# Binder swaps on a Burkholderiales thioesterase domain

## The surface under the binder

The target is a thioesterase domain-containing protein from Burkholderiales, and the binder is a 71-residue minibinder. The surface it covers is built around a target strand, T98 to Y105. Beside this strand lie helical residues (E34, W37 and F38, then G72 to D80) and loops that carry N71, G64 and the stretch from L106 to R110. Much of this surface is greasy or glycine-rich, with charge at E34, D80, R107 and R110.

Target sequence: MSSGAPHRHAEAVAFRLPPDRLVARLAGFNQRREVSWFGLEGAFEGQGDAVVRFVRVDAGVLGGGGTAAINGGVIAAGFDAACVLAAAAQFEAEVVVTLTLQVQYLRLARVGPGLEFRAQVSKSVRHLCFVQAQLIDRDDHAFKTLASAMATLAPG

Starting binder sequence: SKEYVFRDENGDRIATVKVEPFRDADDDDDDDDDEVLATLTITYHGSAIDEFFRRVIQIFADNGLFVADDS

Co-folded model of the target and the binder:
């Protein structure tokens, strides 16, 4: 029995690659120019979560002038990154491409160290996977969903 | 709603982006609680380019939605 298990899981799709391949995929992801440009860093957590956080927030990149709220296009880039990272753990192919991305913007996302994108594969088949993701602020005790996304991705 | 088609330097489609403002009532009440602000749908037709999301940032700025404060 794992610690403190939530009891409302649908059968979540776990990472299909072994740990050494996950380490390699994560290293490649974190070296991509677009990930670095947006000040993002990814990680794998648990058995199936891809997490992307802001590790640097430049005023000139995110909206000019040191803003408190993050532009919706930056949020979309973060979701694409998180969904790509989640899908990268499902295929032998080193390249994974997004086919579709749909984002719902629910609340303004404020700049802060607790802000994170969380993505989980809901279904994976040989040539396609489906990913769901949420943007939350870990420092908000209510954990309100700021935005949500659904994506389809394929090995390249 | 507005739809944008992105093309590479050869004129080939890279992506289609649709932005839909998603408000249930008039927006003269600027409360930030629980209001759905917008939906974005992207369909990719080719490989993503690093300028793509910078252009999506400009779409949000042009429409006055989800823009960052300029403090």
């Amino acid at each position: 029995m794992s610690s403190g298990a939530p009891h409302r899981h649908a059968e979540a799709v776990a990472f299909r690659l072994p740990p050494d391949r996950l380490v390699a995929r994560l290293a490649g992801f974190n070296q991509r120019r677009e990930v670095s440009w947006f000040g993002l860093e990814g990680a794998f957590e648990g058995q199936g979560d891809a997490v992307v956080r802001f590790v640097r927030v430049d005023a000139g990149v995110l909206g000019g002038g040191g803003t408190a709220a993050i532009n919706g296009g930056v949020i979309a880039a973060g979701f694409d990154a998180a969904c790509v990272l989640a899908a990268a753990a499902q295929f032998e192919a080193e390249v994974v491409v997004t086919l579709t991305l749909q984002v719902q913007y629910l609340r303004l996302a404020r700049v802060g160290p607790g802000l994170e994108f969380r993505a989980q594969v809901s279904k994976s088949v040989r040539h396609l996977c489906f990913v769901q993701a949420q943007l939350i602020d870990r420092d908000d005790h209510a954990f309100k969903t700021l935005a949500s996304a659904m994506a389809t991705l394929a090995p390249g | 709603s507005k739809e944008y088609v992105f093309r590479d330097e050869n004129g080939d489609r890279i992506a289609t982006v649709k932005v839909e403002p998603f408000r249930d009532a008039d927006d003269d009440d600027d409360d930030d609680d629980d209001e759905v602000l917008a939906t974005l749908t992207i369909t990719y037709h080719g490989s993503a380019i690093d300028e793509f999301f910078r252009r999506v940032i400009q779409i949000f700025a042009d429409n006055g939605l989800f823009v960052a404060d300029d403090s």

In the starting design, binder strand 3 pairs with the target strand through backbone hydrogen bonds, from L37 opposite Y105 to Y44 opposite L99. Binder helix 1 sets F53, I57 and F60 against the target's helical residues and glycines. The binder's D33 forms a salt bridge with the target's R107.

Every structure and every outcome below is computed, and no experiment has yet checked any of them. Each mutant is compared with the running best, which at first is the starting design.

## D34E, T39V and F60I

This mutant combines three swaps. In the loop before strand 3, D34 only grazes the target's L106. T39, on the strand, lightly meets V103, Q104 and Y105. F60, on helix 1, rests on G72, G73 and Y105. By the score, the mutant is level with the running best, which stays unchanged. I60 keeps its contacts with both glycines but loses Y105, while V39 now leans on Q102. Isoleucine is still apolar, which probably helps it stand in for the ring.

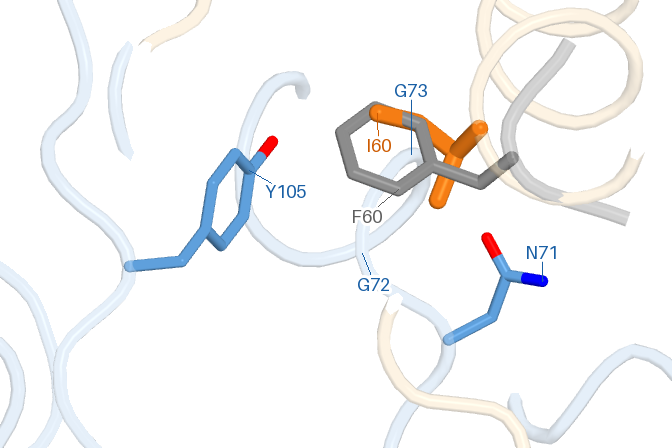
The F60I swap, with the old side chain in gray, the new one in orange and the target's N71, G72, G73 and Y105 in blue. Dashes in these pictures mark polar contacts in a single prediction; the discussion ignores those that don't recur across predictions.

## I57L

I57 sits mid-helix, against the target's F38, N71, G73 and V74, and its backbone hydrogen-bonds to N71. Leucine has the same size and greasiness. The mutant is inferior by the score, so isoleucine stays. L57 still reaches N71, G73 and V74, but the contact with F38 and the backbone hydrogen bond are gone. With size and polarity matched, side-chain shape is the likely difference.

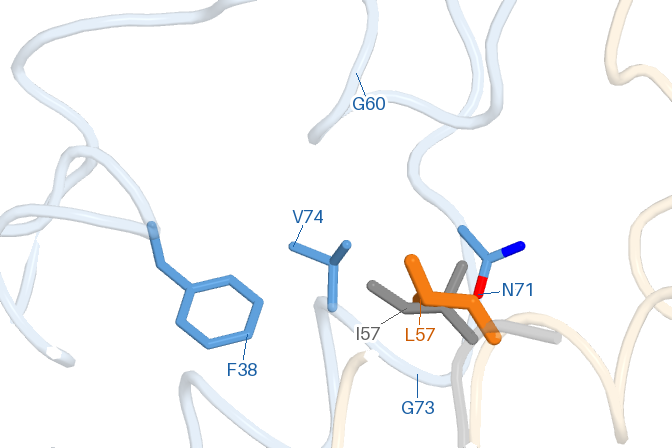
The I57L swap, shown with the target's F38, G60, N71, G73 and V74.

## A38L

A38 is on strand 3 and meets the target only through backbone hydrogen bonding with Y105. Leucine adds bulk there. The score hardly moves, and the running best is kept. L38 keeps the backbone pairing and covers Y105, and the binder's D32 gains salt bridges with R107 and K144. In exchange, the neighbouring L37 loses its own pairing and packing with Y105, and V36 lets go of L106. The gains and losses plausibly cancel.

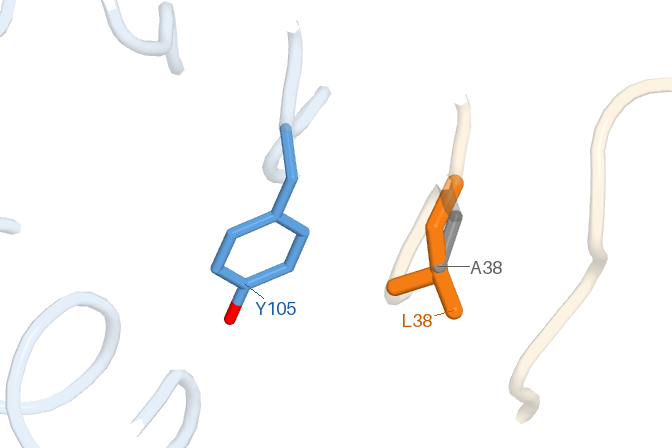
The A38L swap, shown with the target's Y105.

## F60K

Here F60 is changed alone, and its ring on G72, G73 and Y105 gives way to a long, charged lysine. The modelled interaction gets weaker, and F60 stays. The model no longer places K60 with confidence, so its contacts can't be read. A likely reason is that lysine brings a charge to a spot where an apolar side chain had been resting.

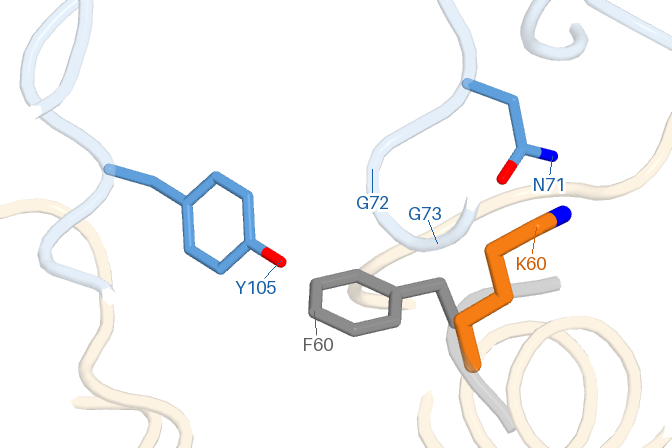
The F60K swap, shown with the target's N71, G72, G73 and Y105.

## V67T

V67 lies in the loop near the binder's C-terminal end and has no lasting contact with the target. Threonine is similar in size but more polar. The mutant scores about the same as the running best, which doesn't change. T67 also stays clear of the target, although L37 loses its packing on Y105. A side chain that touches nothing on the target probably has little to offer or to lose.

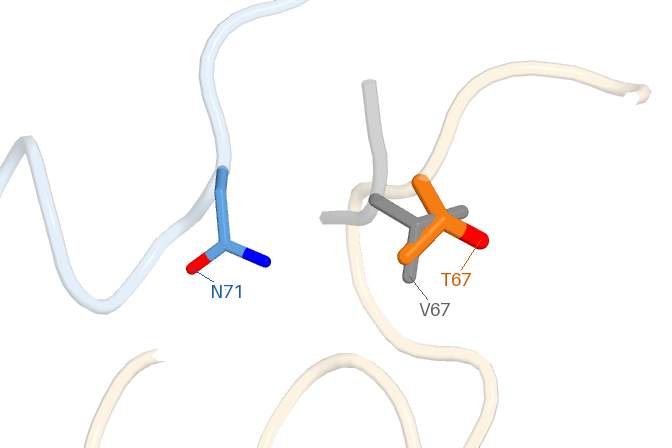
The V67T swap, shown with the target's N71.

## F53K, I57H and F60H

Three helix positions change together. F53 fills a site lined by the target's F38, A76, A77 and D80, I57 covers F38, N71, G73 and V74, and F60 covers G72, G73 and Y105. All three become polar or charged. The mutant is far inferior by the score and is set aside. None of the new side chains is placed with confidence. Trading the helix's whole greasy face for polar groups likely removes what held it to this apolar surface, though the trio can't show which swap costs most.

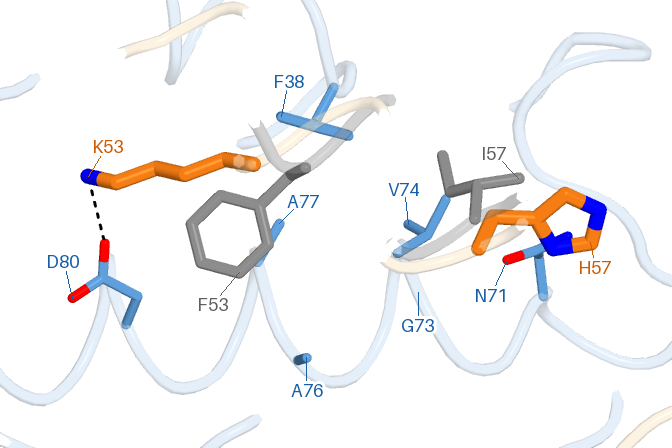
The I57H and F53K swaps, shown with the target's F38, N71, G73, V74, A76, A77 and D80.

## D34V, V56Y and D70E

D34 grazes L106 from its loop, V56 sits on the target's G73 from helix 1, and D70, near the C-terminus, has no lasting contact. The swaps remove a charge, add a large ring and lengthen an acid. The modelled interaction weakens, and the running best stands. None of the three new residues has a trustworthy position. Tyrosine may be too bulky for the place where valine meets a glycine, but the swaps were not separated.

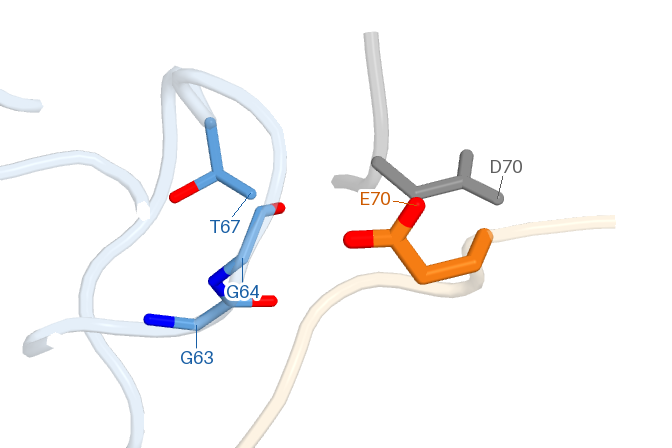
The D70E swap, laid onto the earlier design's pose, with the target's G63, G64 and T67.

## F53V

F53 is now changed alone. Its ring touches F38, A76, A77 and D80 of the target, and valine keeps the greasiness but not the ring. The mutant is far inferior by the score, and phenylalanine stays. V53 has no confident placement. Since valine is also apolar, the loss probably reflects the missing size and aromatic ring.

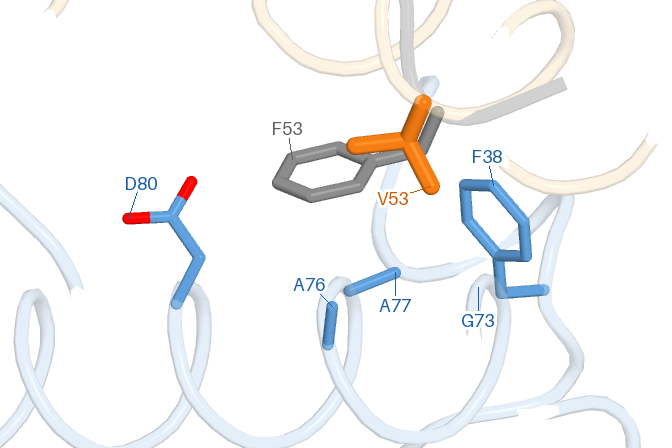
The F53V swap, shown with the target's F38, G73, A76, A77 and D80.

## E35I, L37Q and F66H

E35 lightly meets Y105 and L106. L37 pairs with Y105 through its backbone and covers Y105, R107 and L108. F66, in the loop after helix 1, lies on G72, Y105 and L108. This mutant is inferior by the score and isn't carried forward. Q37 keeps only slight contact with Y105 and L106, H66 moves to G64, and V36 loses L106. Replacing two greasy residues with polar ones likely weakens the hold around Y105 and L108, with the share of each swap unknown.

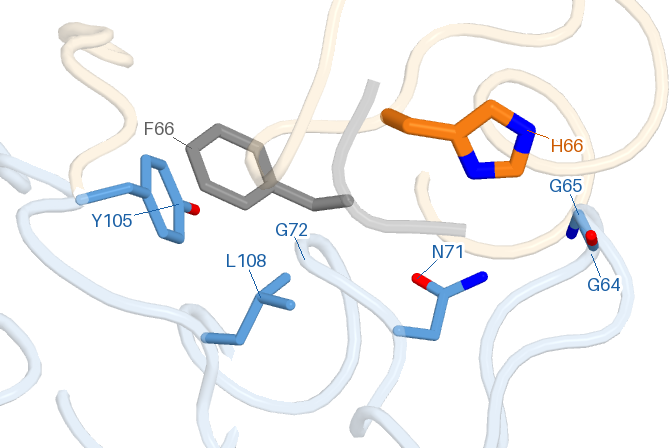
The F66H swap, shown with the target's G64, G65, N71, G72, Y105 and L108.

## F53S

Position 53 changes once more, from the ring over F38, A76, A77 and D80 to a small, polar serine. The modelled interaction gets weaker, and F53 remains. S53 is not confidently placed either. As with valine, too little side chain is probably left to fill the site.

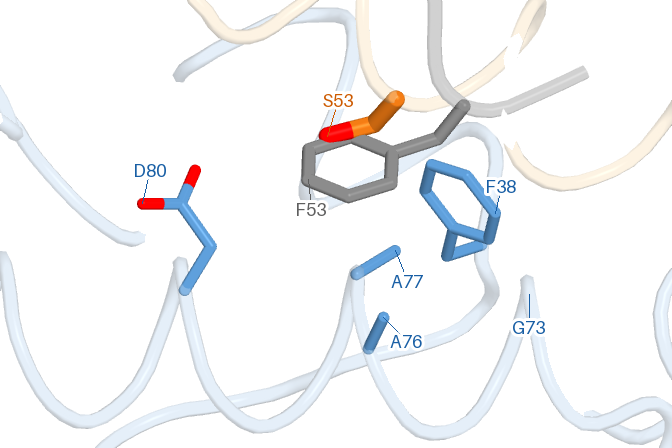
The F53S swap, shown with the target's F38, G73, A76, A77 and D80.

## Y44F

Y44 is on strand 3. It pairs with L99 through its backbone, lies against T98 and L99, and hydrogen-bonds to the target's D80. Phenylalanine keeps the ring but drops the hydroxyl, and the hydrogen bond with it. The mutant is far superior by the score and becomes the running best, so F44 is carried forward. F44 keeps the strand pairing and its contacts with T98 and L99, and F53 now also reaches L101. Perhaps burying the hydroxyl cost more than its hydrogen bond returned.

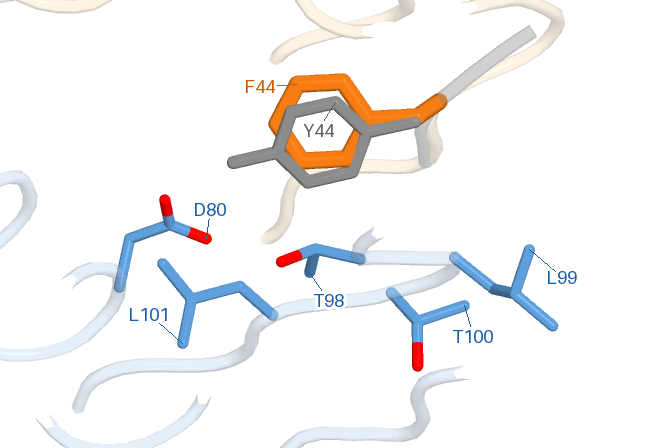
The Y44F swap, shown with the target's D80, T98, L99, T100 and L101.

## D30E, A61D and F66L

Three swaps are added to the F44 design. D30 has no lasting contact, A61 on helix 1 brushes N71, and F66 covers G72, Y105 and L108. This mutant is superior by the score and becomes the running best, carrying E30, D61 and L66 forward. D61's side chain hydrogen-bonds to N71 and to the backbone of G64. L66 keeps Y105 and L108 but leaves G72, and E30 still touches nothing. The new polar contacts make D61 a likely contributor, but the swaps were never tried singly.

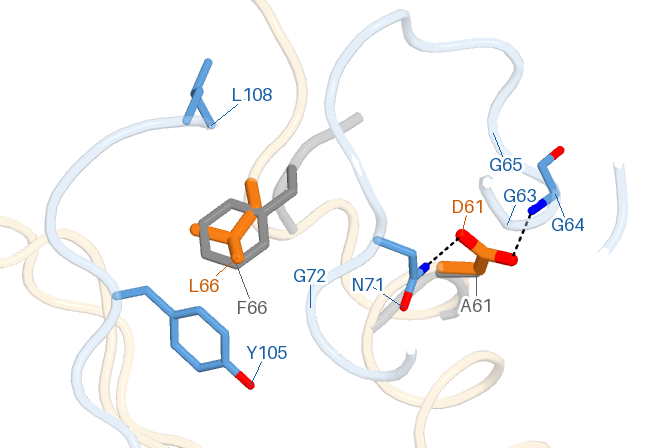
The F66L and A61D swaps, shown with the target's G63, G64, G65, N71, G72, Y105 and L108.

## T41W

T41, on strand 3, makes slight contact with L101 and Q102. Tryptophan is far larger. The mutant is on a par with the running best, so threonine stays. W41 lies against Q102, yet this extra contact brings no predicted gain, and the contacts don't say why.

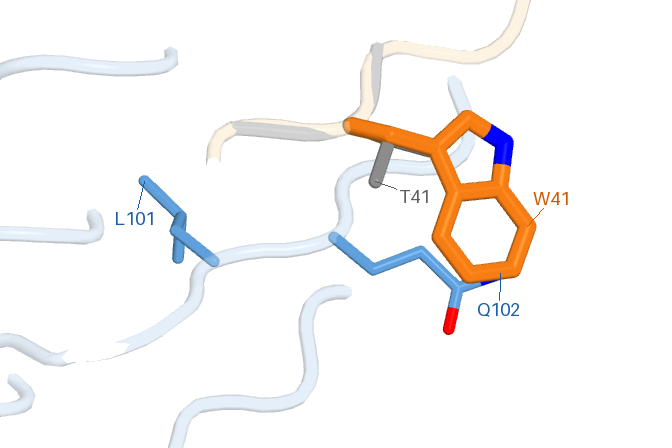
The T41W swap, shown with the target's L101 and Q102.

## I57A

I57 still covers F38, N71, G73 and V74 and hydrogen-bonds to N71 through its backbone. Alanine trims most of the side chain. The score is nearly unchanged, and isoleucine is kept. A57 retains the backbone hydrogen bond and the contact with G73, while the binder's R54 moves onto F38. That shift may make up for some of the lost bulk.

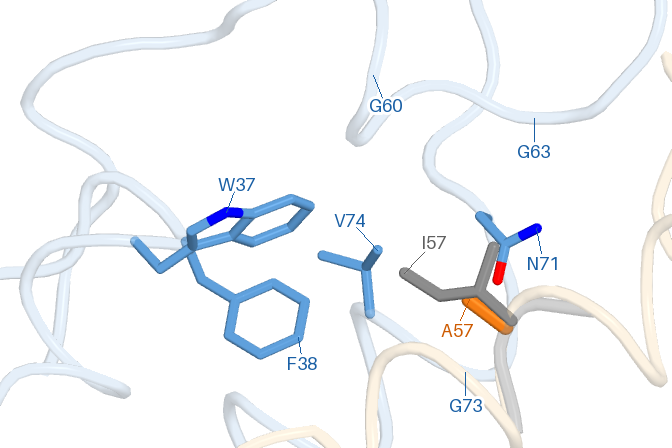
The I57A swap, shown with the target's W37, F38, G60, G63, N71, G73 and V74.

## L65T

L65, in the loop after helix 1, has no lasting contact with the target, and threonine makes it more polar. The mutant is inferior by the score, so leucine stays. T65 doesn't touch the target either. Nearby, L66 loses L108, T39 shifts from Q104 to Q102, and R54 gains F38. These mixed changes don't settle the cause, but greasy L65 may help hold the binder's own loop in shape.

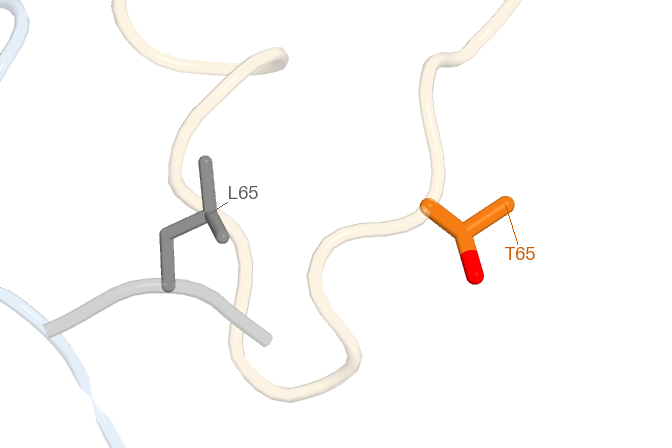
The L65T swap, with the old binder laid onto the new pose and no target residue close enough to be drawn.

## D69G

D69 is near the C-terminus, away from the target, and glycine removes its charged side chain. The mutant scores much as the running best does, and D69 is kept. There is no lasting contact before or after, which fits the lack of effect.

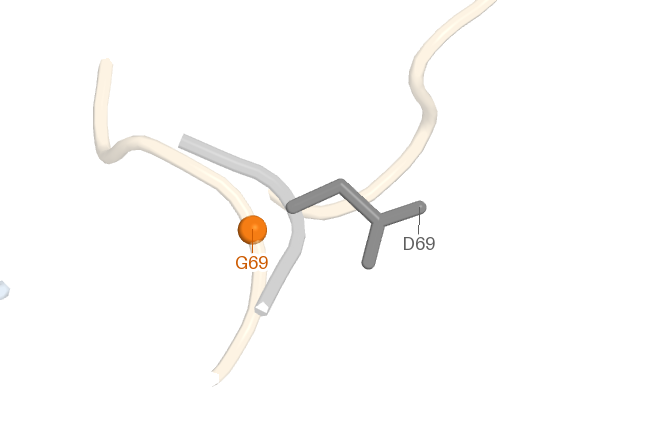
The D69G swap, with no target residue close enough to be drawn.

## E51D

E51, in the loop before helix 1, comes close to the target's E34, an acid like itself. Aspartate is one carbon shorter. The score stays about level, and the running best is unchanged. D51 forms a salt bridge with the target's R33, but the model gives it no clear credit. Perhaps a charge pair of this kind adds little if it is exposed to water.

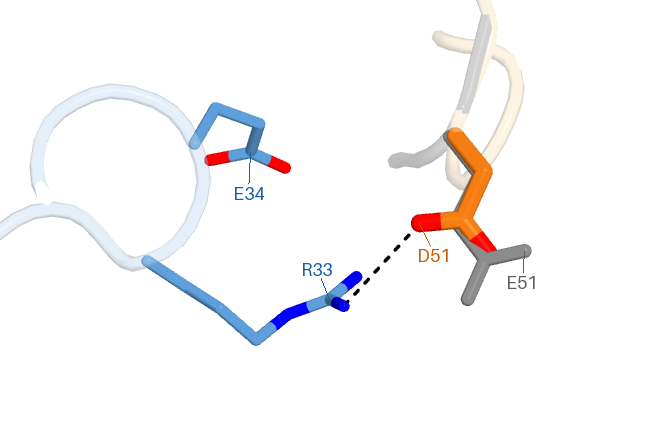
The E51D swap, shown with the target's R33 and E34.

## E35I, V36L and F53Y

E35 grazes L106, V36 covers L106, and F53 fills its site among F38, A76, A77, D80 and L101. The swaps bring two larger greasy residues and a hydroxyl. The mutant is neither clearly better nor clearly worse, so none of its swaps is kept. Y53 holds F38, A76, A77 and D80 and adds a hydrogen bond to D80, but loses L101. L36 turns to Q104, and I35 still only grazes L106. Keeping an aromatic ring at 53 probably helps preserve the fit.

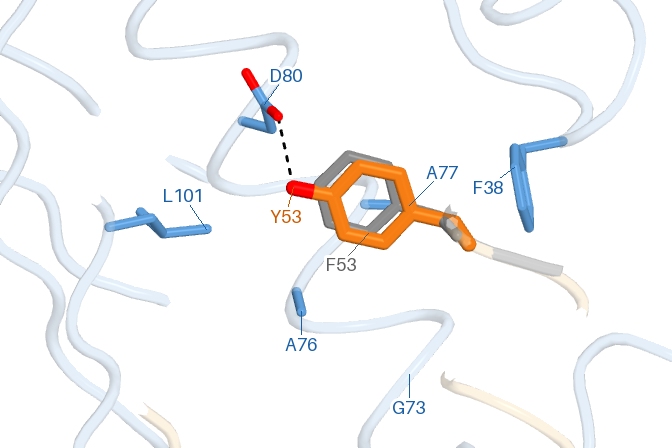
The F53Y swap, shown with the target's F38, G73, A76, A77, D80 and L101.

## The best design

The overall best is the design carrying D30E, Y44F, A61D and F66L. It is far superior to the starting design by the score, and its predicted interface is confident.

Final binder sequence: SKEYVFRDENGDRIATVKVEPFRDADDDDEDDDDEVLATLTITFHGSAIDEFFRRVIQIFDDNGLLVADDS

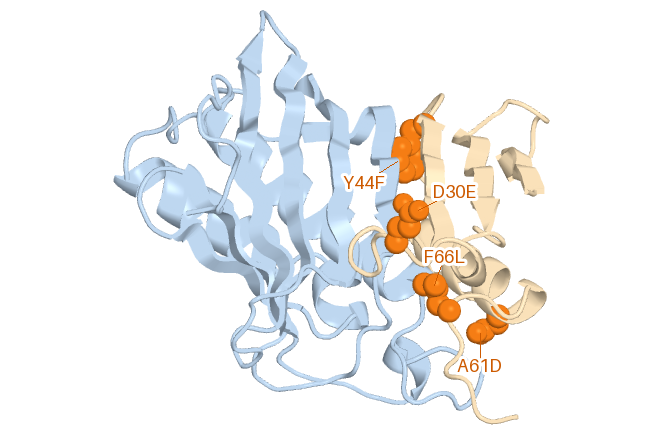
The whole final complex, with the target in pale blue, the binder in pale orange and the side chains that differ from the start as orange spheres.

## What this target wants from a binder

The predictions favor a binder strand paired with T98 to Y105 and a greasy helix face set against F38 and the G72 to D80 stretch.

Position 53 most clearly wants an aromatic ring. Valine and serine each lose alone, lysine loses within a trio, and tyrosine holds level within another. At 44, phenylalanine is strongly favored over tyrosine, even though it gives up a hydrogen bond to D80. At 60, an apolar side chain is the safer choice: lysine loses alone, while isoleucine holds level in company. Position 57 accepts isoleucine or alanine but not leucine, so shape seems to matter there as well as greasiness.

Aspartate at 61, reaching N71 and G64, and leucine at 66 both belong to the best design, but they arrived together with D30E, so their separate worth is open. Leucine at 37 and valine at 56 also look worth keeping, though the evidence against glutamine and tyrosine there comes only from mixed mutants. L65 deserves care even though it doesn't touch the target.

What the predictions advise against is polar or charged side chains on the helix's greasy face, and small ones at 53. They also caution against counting contacts as gains in themselves: the added ones at 38, 41 and 51 bring no clear benefit, and the best single swap removes one.